Biochemist: What is the target?

Structural biologist: An NlpB/DapX lipoprotein from Roseateles, possibly just one domain of it. The structures and outcomes here all come from computer modelling, and no experiment confirms them.

Biochemist: The target sequence is: MSSAAKPAAILALALAMQACSDGYPAEDLPPLSPFDMSNLQRLTALNQLGATAHRDRQWSFEQVSGCRLELQYKRKGVRAVKQAIELERSIRLDVAFDEPDGTFDVHVMAGDEPNAPPVATLLESAKWTHAVQAELLLQLLARDCEPA

The starting design, a 94-residue minibinder, is: MDLKDELLEKLDEIKKMVSKKRKRVLSLIEDAEFDVERHKLTDSLEKRLIRKLRFFFKEREANKKKQNEEDEYIKAYIAMASVYFILKDYIEKN

Modelled complex:
Amino acid sequence: MSSAAKPAAILALALAMQACSDGYPAEDLPPLSPFDMSNLQRLTALNQLGATAHRDRQWSFEQVSGCRLELQYKRKGVRAVKQAIELERSIRLDVAFDEPDGTFDVHVMAGDEPNAPPVATLLESAKWTHAVQAELLLQLLARDCEPA
Amino acid sequence: MDLKDELLEKLDEIKKMVSKKRKRVLSLIEDAEFDVERHKLTDSLEKRLIRKLRFFFKEREANKKKQNEEDEYIKAYIAMASVYFILKDYIEKN
Repeated sequence: MSSAAKPAAILALALAMQACSDGYPAEDLPPLSPFDMSNLQRLTALNQLGATAHRDRQWSFEQVSGCRLELQYKRKGVRAVKQAIELERSIRLDVAFDEPDGTFDVHVMAGDEPNAPPVATLLESAKWTHAVQAELLLQLLARDCEPA
Repeated sequence: MDLKDELLEKLDEIKKMVSKKRKRVLSLIEDAEFDVERHKLTDSLEKRLIRKLRFFFKEREANKKKQNEEDEYIKAYIAMASVYFILKDYIEKN
């Protein structure tokens, strides 16, 4: 009776992982950590954050050649903006609050100067935790670039 | 109060609010405390980390009445994962 370690148990585990998509993770199981994701999973998660970042603003991301990230910013009633960023391992990212827009912006920073303008904006979110999660995903994608 | 002391104080504050069953987030906090105490961090880095923790507490306070324990855990995990990565990345490069 106790030797039922079967394929059904493996399937039940896989289904439990899908059940986490119902928005109710198990009590002691955190969501899939960005550290545990593959880069494909990280890019997928980043696109999910971009699609839900703001009601009227959507961001999408495509990794076109190794460490080149193309992104598209789309705002209702405005022509889509495209840009490309090289995901260098040394890339500096930061999250800042944009008071006029009421958004938390993920910025590419040129250096350590506290008042330097950002080089680029990669995502704008109404939620701080989503912006920080996107920042982390981007840094992890960049970490695998330009191995010494 | 210097920046290192403020950073450690905020890490201790988040550690006290987290349920003792949340071992993953507690481990991230404890590792961050060790790294902050053991390494010489720049003022710029310490200010950046302090700012992240200030935003975490500000968001928590703003959503206190409608945020359940699981949502609070997820947000604490994300904040501390970011702090953990920033520290490890700095130490590796310096």

Where does it sit?

Structural biologist: Mostly against a target helix carrying Trp128, Thr129, Val132, Glu135 and Leu136. On one side lie the target's Ser33 and Phe35, and on the other, strand residues such as Leu93, Asp94 and Phe104. The binder meets this surface mainly with its third and fourth helices.

Biochemist: The first trial changes the binder with Arg48Gln, Tyr77Arg and Ala81Leu. Does that compromise recognition?

Structural biologist: Yes, severely, according to the prediction. In the starting design, Arg48 on helix 3 forms salt bridges with the target's Asp94 and Glu135 and a hydrogen bond to its Leu93 backbone. On helix 4, Tyr77 hydrogen-bonds to target Ser33, and Ala81 rests against target Phe35. The variant cannot be placed reliably. Lost charge pairing or crowding could be responsible, but no one change can be blamed.

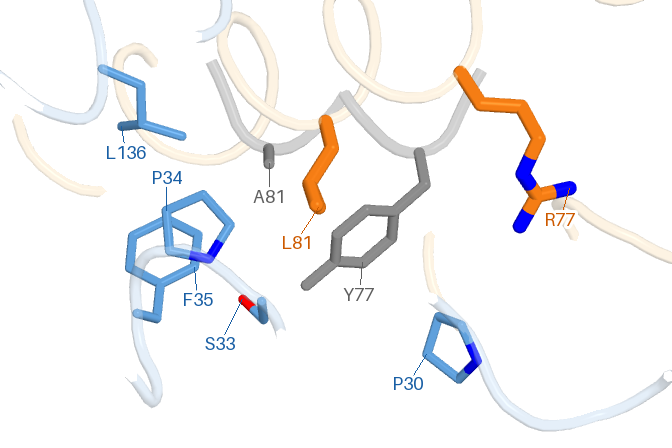
Tyr77Arg and Ala81Leu, overlaid on the earlier pose near target Ser33, Pro34 and Phe35, with old side chains gray, new ones orange and target residues blue. Here and below, any dashes link polar atoms that lie close in one sampled model; the text counts only contacts that most of the models share.

Biochemist: Would you call Arg22Ala, Glu70Met and Tyr77Arg together beneficial, detrimental or neutral?

Structural biologist: Highly detrimental in the model. Arg22, in a binder loop, hydrogen-bonds to the backbone of target Glu27, while Glu70 on helix 4 has no lasting contact. Again there is no trustworthy pose. Both trials share Tyr77Arg, which makes it a suspect without proving anything.

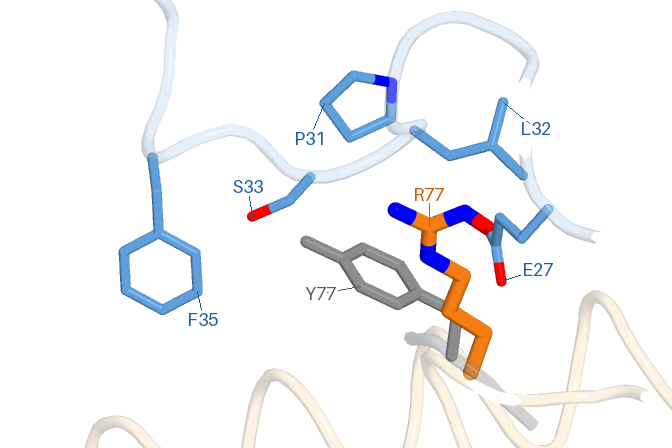
Tyr77Arg near target Glu27, Ser33 and Phe35.

Biochemist: Does a variant with Glu59Met, Glu70Gly and Tyr84Ser bind more tightly?

Structural biologist: No, predicted binding is far weaker. The binder's Glu59, on helix 3, lies against target Trp128, and its Tyr84, on helix 4, against target Phe35. The variant finds no dependable placement. Serine gives up an aromatic ring and glycine tends to loosen helices, though these effects cannot be separated. The starting design remains the baseline.

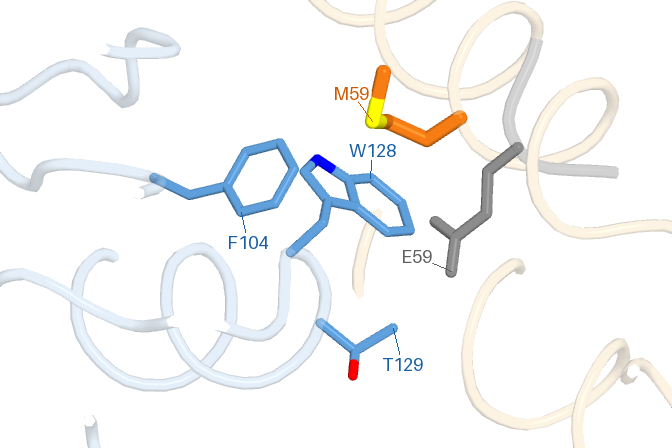
Glu59Met beside target Phe104, Trp128 and Thr129.

Biochemist: Is Asn68Thr likely to gain or lose affinity?

Structural biologist: It is predicted to gain a great deal, and it becomes the baseline. Position 68 is in a binder loop, and neither side chain keeps a contact with the target. Elsewhere, the binder's Lys52 now leans on target Trp128, and its Glu59 gains hydrogen bonds to the Trp128 backbone and Thr129. Binder Lys93 loses its bond to the backbone of target Arg89. Threonine may influence how the loop seats the neighbouring helices, but that is an inference.

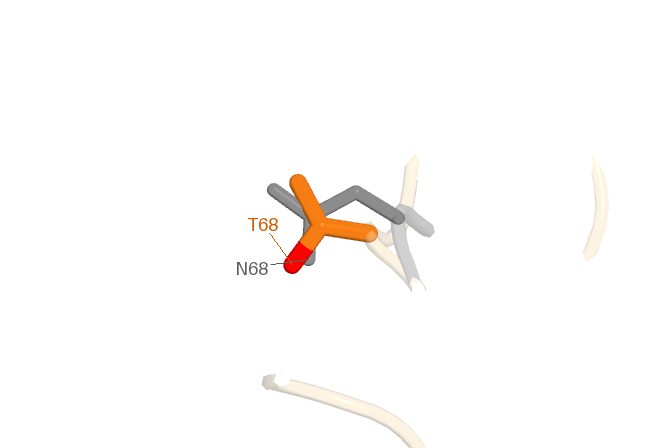
Asn68Thr, with no target residue near enough to show.

Biochemist: Which way does binding move with Ser19Asp, Phe55Met and Ile78Met?

Structural biologist: Steeply downward, as modelled. Binder loop position 19 has no regular partner either way. On helix 3, Phe55 touches the target's Phe97, Phe104 and Trp128, and methionine keeps only the latter two. On helix 4, Ile78 touches the target's Thr129, Val132 and Gln133, and methionine lets go of Val132. The binder shifts, losing its Arg48 salt bridge to target Asp94 and two contacts with Trp128. Thinner hydrophobic packing is a plausible cause, though I cannot assign it to one change.

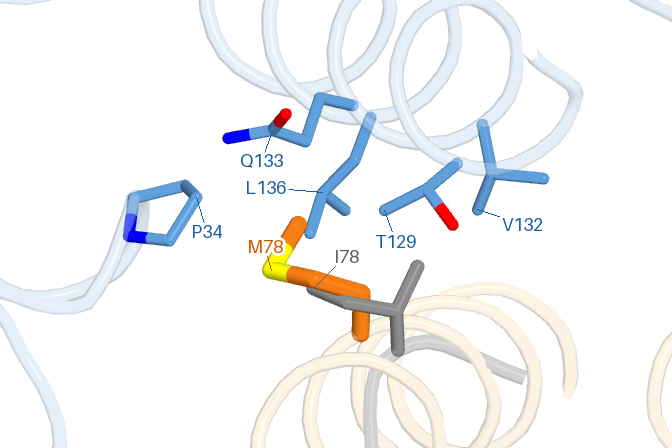
Ile78Met among target Thr129, Val132 and Gln133.

Biochemist: Does Glu59Met alone compromise recognition?

Structural biologist: Yes, the predicted loss is large. In the baseline, the binder's Glu59 lies along target Trp128 and hydrogen-bonds to its backbone and to Thr129. With methionine, no reliable pose emerges. Methionine could cover a ring, but it is a poor hydrogen-bond acceptor, so I infer that this spot needs the carboxylate as well as the carbon chain.

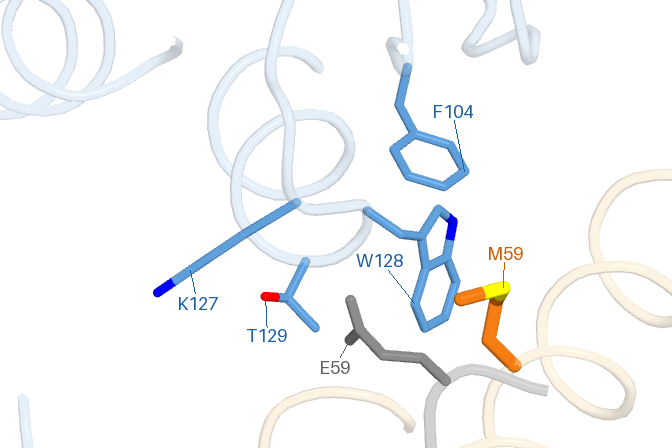
Glu59Met next to target Lys127, Trp128 and Thr129.

Biochemist: How would you label Arg24Lys?

Structural biologist: Detrimental, by the prediction. Arg24, on the binder's second helix, forms a salt bridge with target Asp36 in the baseline. Lysine loses it and only grazes the target's Asp28 and Leu29. Binder Arg48 also moves away from the like-charged target Arg92, without rescuing the result. Since lysine keeps the positive charge, arginine's longer reach and broad guanidinium group probably matter.

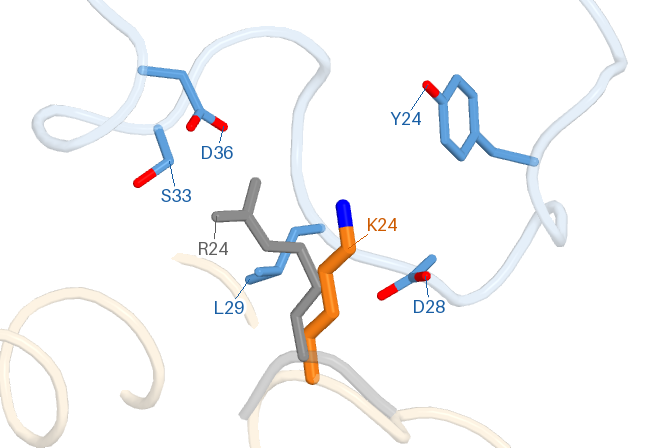
Arg24Lys near target Asp28, Leu29 and Asp36.

Biochemist: Do Phe55Met, Tyr77Trp and Tyr84Glu give tighter binding than the baseline?

Structural biologist: No, computed binding is much weaker. The binder's Met55 again misses target Phe97. Trp77 spreads over the target's Pro30, Ser33 and Pro34 but lacks tyrosine's hydrogen bond to Ser33. Glu84 leaves target Phe35, understandably for a charged group facing a hydrophobic ring. On helix 3, Arg48, Arg51 and Lys52 also lose contacts with the target's Asp94, Val95 backbone and Trp128, respectively. Any of the changes could contribute.

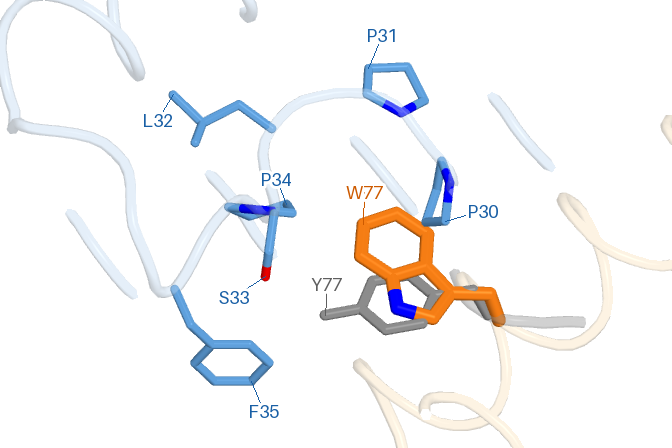
Tyr77Trp against target Pro30, Ser33 and Pro34.

Biochemist: Should Tyr77Arg by itself gain or lose affinity?

Structural biologist: It is expected to lose heavily. The binder's Tyr77 both presses against target Ser33 and hydrogen-bonds to it, whereas arginine reaches for the backbone of target Glu27. The pose shifts, and although binder Arg24 picks up Ser33, binder Glu59 loses its bonds to the target's Trp128 and Thr129. A rigid ring tipped with a hydroxyl seems to hold the binder in register. This change may be enough to explain the first two trials.

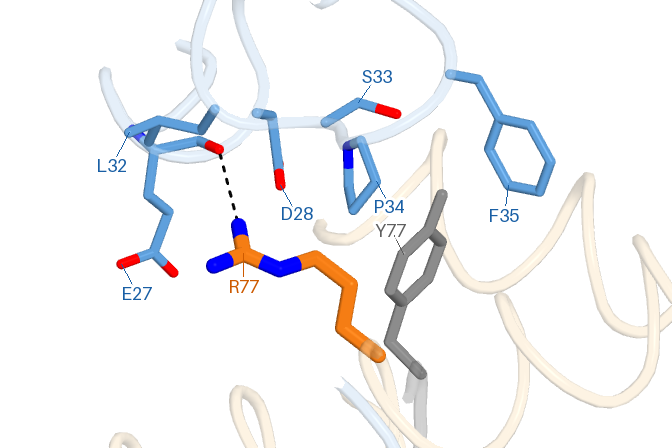
Tyr77Arg near target Glu27, Ser33 and Pro34.

Biochemist: Where does binding go with Leu3Lys, Glu37Arg and Phe55Met?

Structural biologist: Upward in the prediction, so all three enter the baseline. Binder positions 3 and 37, on helices 1 and 2, have no persistent target contact before or after. Met55 stays against the target's Phe104 and Trp128 and gives up Phe97. The binder's Arg51 and Glu59 lose their hydrogen bonds to the backbone of target Val95 and Trp128. These contacts do not explain the gain, and no single change earns the credit. Methionine is at least tolerated here, so the earlier losses with Phe55Met may owe more to its companions.

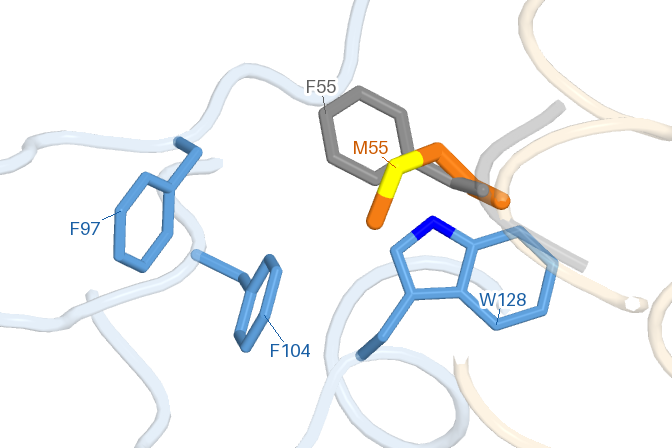
Phe55Met beside target Phe97, Phe104 and Trp128.

Biochemist: Do Arg22Thr, Ile74Leu and Ser82Lys compromise recognition?

Structural biologist: Yes, modelled recognition suffers. Binder position 22 now has no stable contact with either side chain. On helix 4, Ile74 sits on target Pro30, but leucine lands on the target's Trp128, Thr129 and Val132. Ser82 only brushes the target helix, while lysine forms a salt bridge with its Glu135. These new contacts belong to a different pose, so they are not simply additions to the old interface. Which change moves the binder is unclear.

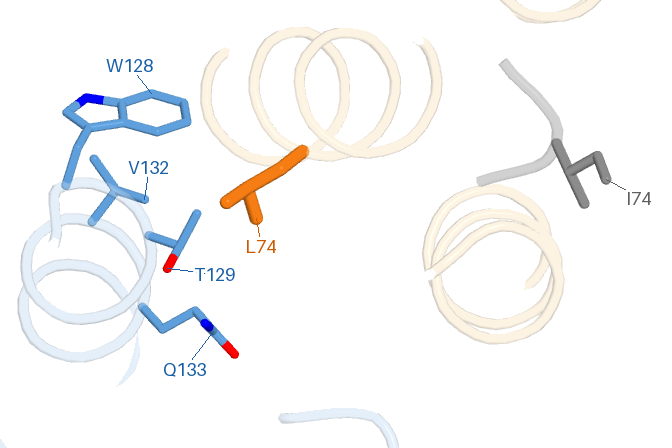
Ile74Leu near target Trp128, Thr129 and Val132, with the old binder overlaid on the new pose.

Biochemist: Is Ile78Met alone beneficial, detrimental or neutral?

Structural biologist: Predicted to be detrimental. The binder's Ile78 nestles among the target's Pro34, Thr129, Val132 and Gln133, and methionine once more loses Val132. Binder Glu59 gains contact with target Phe104, while binder Lys52 comes off Trp128. Isoleucine's compact, branched shape probably fills this spot better than a long, flexible chain.

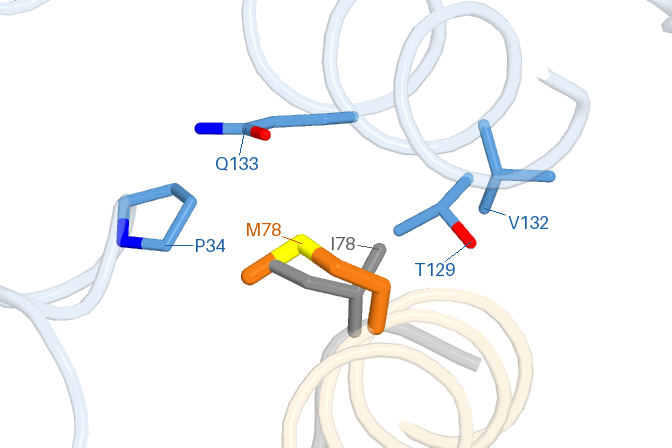
Ile78Met among target Pro34, Thr129, Val132 and Gln133.

Biochemist: Does the Tyr84Arg variant bind more tightly?

Structural biologist: No, it is predicted to bind far more weakly. Both binder side chains lie against target Phe35, so the contacts alone do not account for it. My inference is that Phe35 prefers a neutral aromatic partner, which also fits the losses in the trials containing serine or glutamate here.

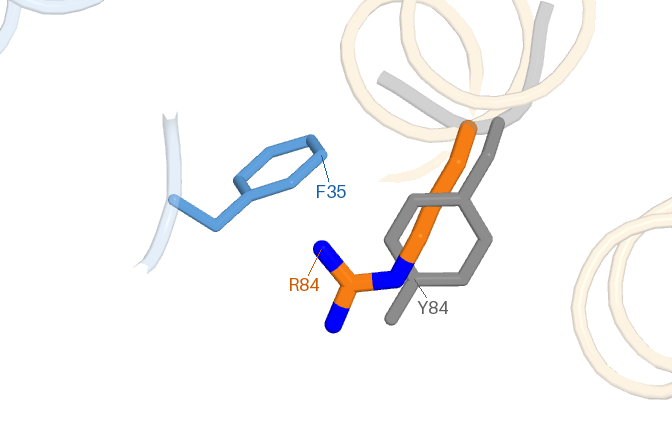
Tyr84Arg against target Phe35.

Biochemist: Are Arg48Phe, Glu59Met and Lys75Thr likely to gain or lose affinity?

Structural biologist: The model indicates a large loss. The binder's Arg48 bonds to the target's Leu93 backbone and Glu135, whereas phenylalanine sits among the charged Arg92, Asp94 and Asp112 with no charge to offer. Met59 touches the target's Phe104 and Trp128 but lacks the bond to Thr129. On helix 4, Lys75 rests on Thr129, while threonine meets Trp128. The binder slides, picking up contacts with target Asp112 and Pro114 while its Lys52, Met55 and Tyr77 each lose one. Glu59Met is already costly alone, so the other changes are hard to judge.

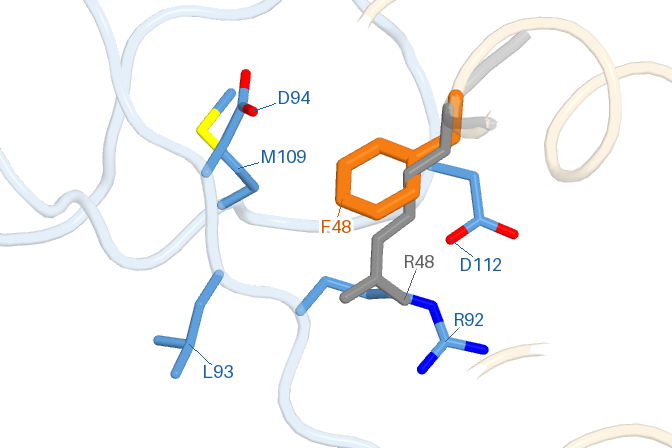
Arg48Phe near target Arg92, Asp94 and Asp112, with the old binder overlaid on the new pose.

Biochemist: Which direction does binding take with Arg22Met, Ser27Pro and Glu59Gln?

Structural biologist: Sharply downward, in the prediction. Binder positions 22 and 27 hold no steady contact before or after, but proline at 27 could distort helix 2. Gln59 keeps neither of glutamate's partners, target Trp128 and Thr129. The pose shifts, separating binder Arg24 from target Asp36, Lys52 from Trp128, and Met55 from Phe104. That fits a need for the carboxylate, though the proline could equally be responsible.

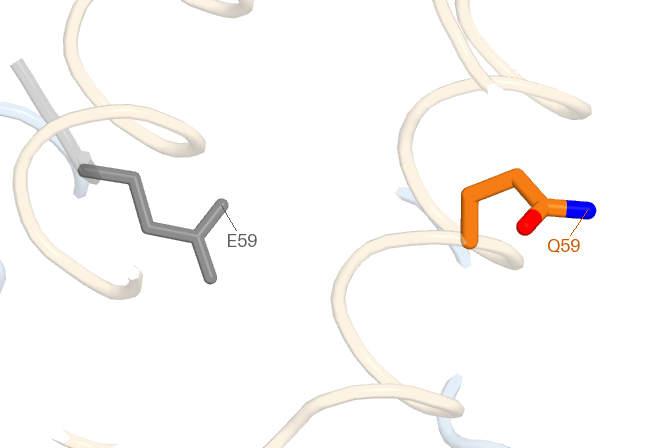
Glu59Gln, with the old binder overlaid on the new pose and no target residue near enough to show.

Biochemist: Which design is best overall?

Structural biologist: The one carrying Leu3Lys, Glu37Arg, Phe55Met and Asn68Thr. It is predicted to bind far better than the start, with a confidently modelled interface.

Its sequence is: MDKKDELLEKLDEIKKMVSKKRKRVLSLIEDAEFDVRRHKLTDSLEKRLIRKLRMFFKEREANKKKQTEEDEYIKAYIAMASVYFILKDYIEKN

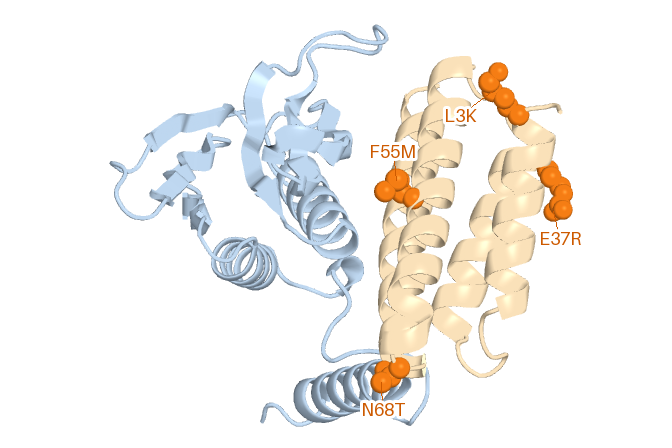
The final complex, with the target pale blue, the binder pale orange and the side chains that differ from the start as orange spheres.

Biochemist: So what does this target want from a binder?

Structural biologist: The predictions favor surrounding the target's Trp128 with the binder's Lys52, Met55, Phe56, Glu59 and Ala79, with glutamate at 59 also bonding to Thr129. On helix 4, they favor tyrosine at 77 for target Ser33, branched isoleucine at 78 for Val132, and tyrosine at 84 for Phe35. Binder Arg24 pairs with target Asp36. Binder Arg48 and Lys52 pair with target Glu135, and Phe85 covers Leu136 and Leu140, although those three binder positions are never changed alone.

The predictions argue against methionine at binder positions 59 or 78, arginine at 77 or 84, and lysine at 24. New contacts that come with a displaced pose do not pay off here. Positions off the interface deserve attention, since the only change that improves predicted binding on its own is threonine at 68, in a loop with no lasting hold on the target.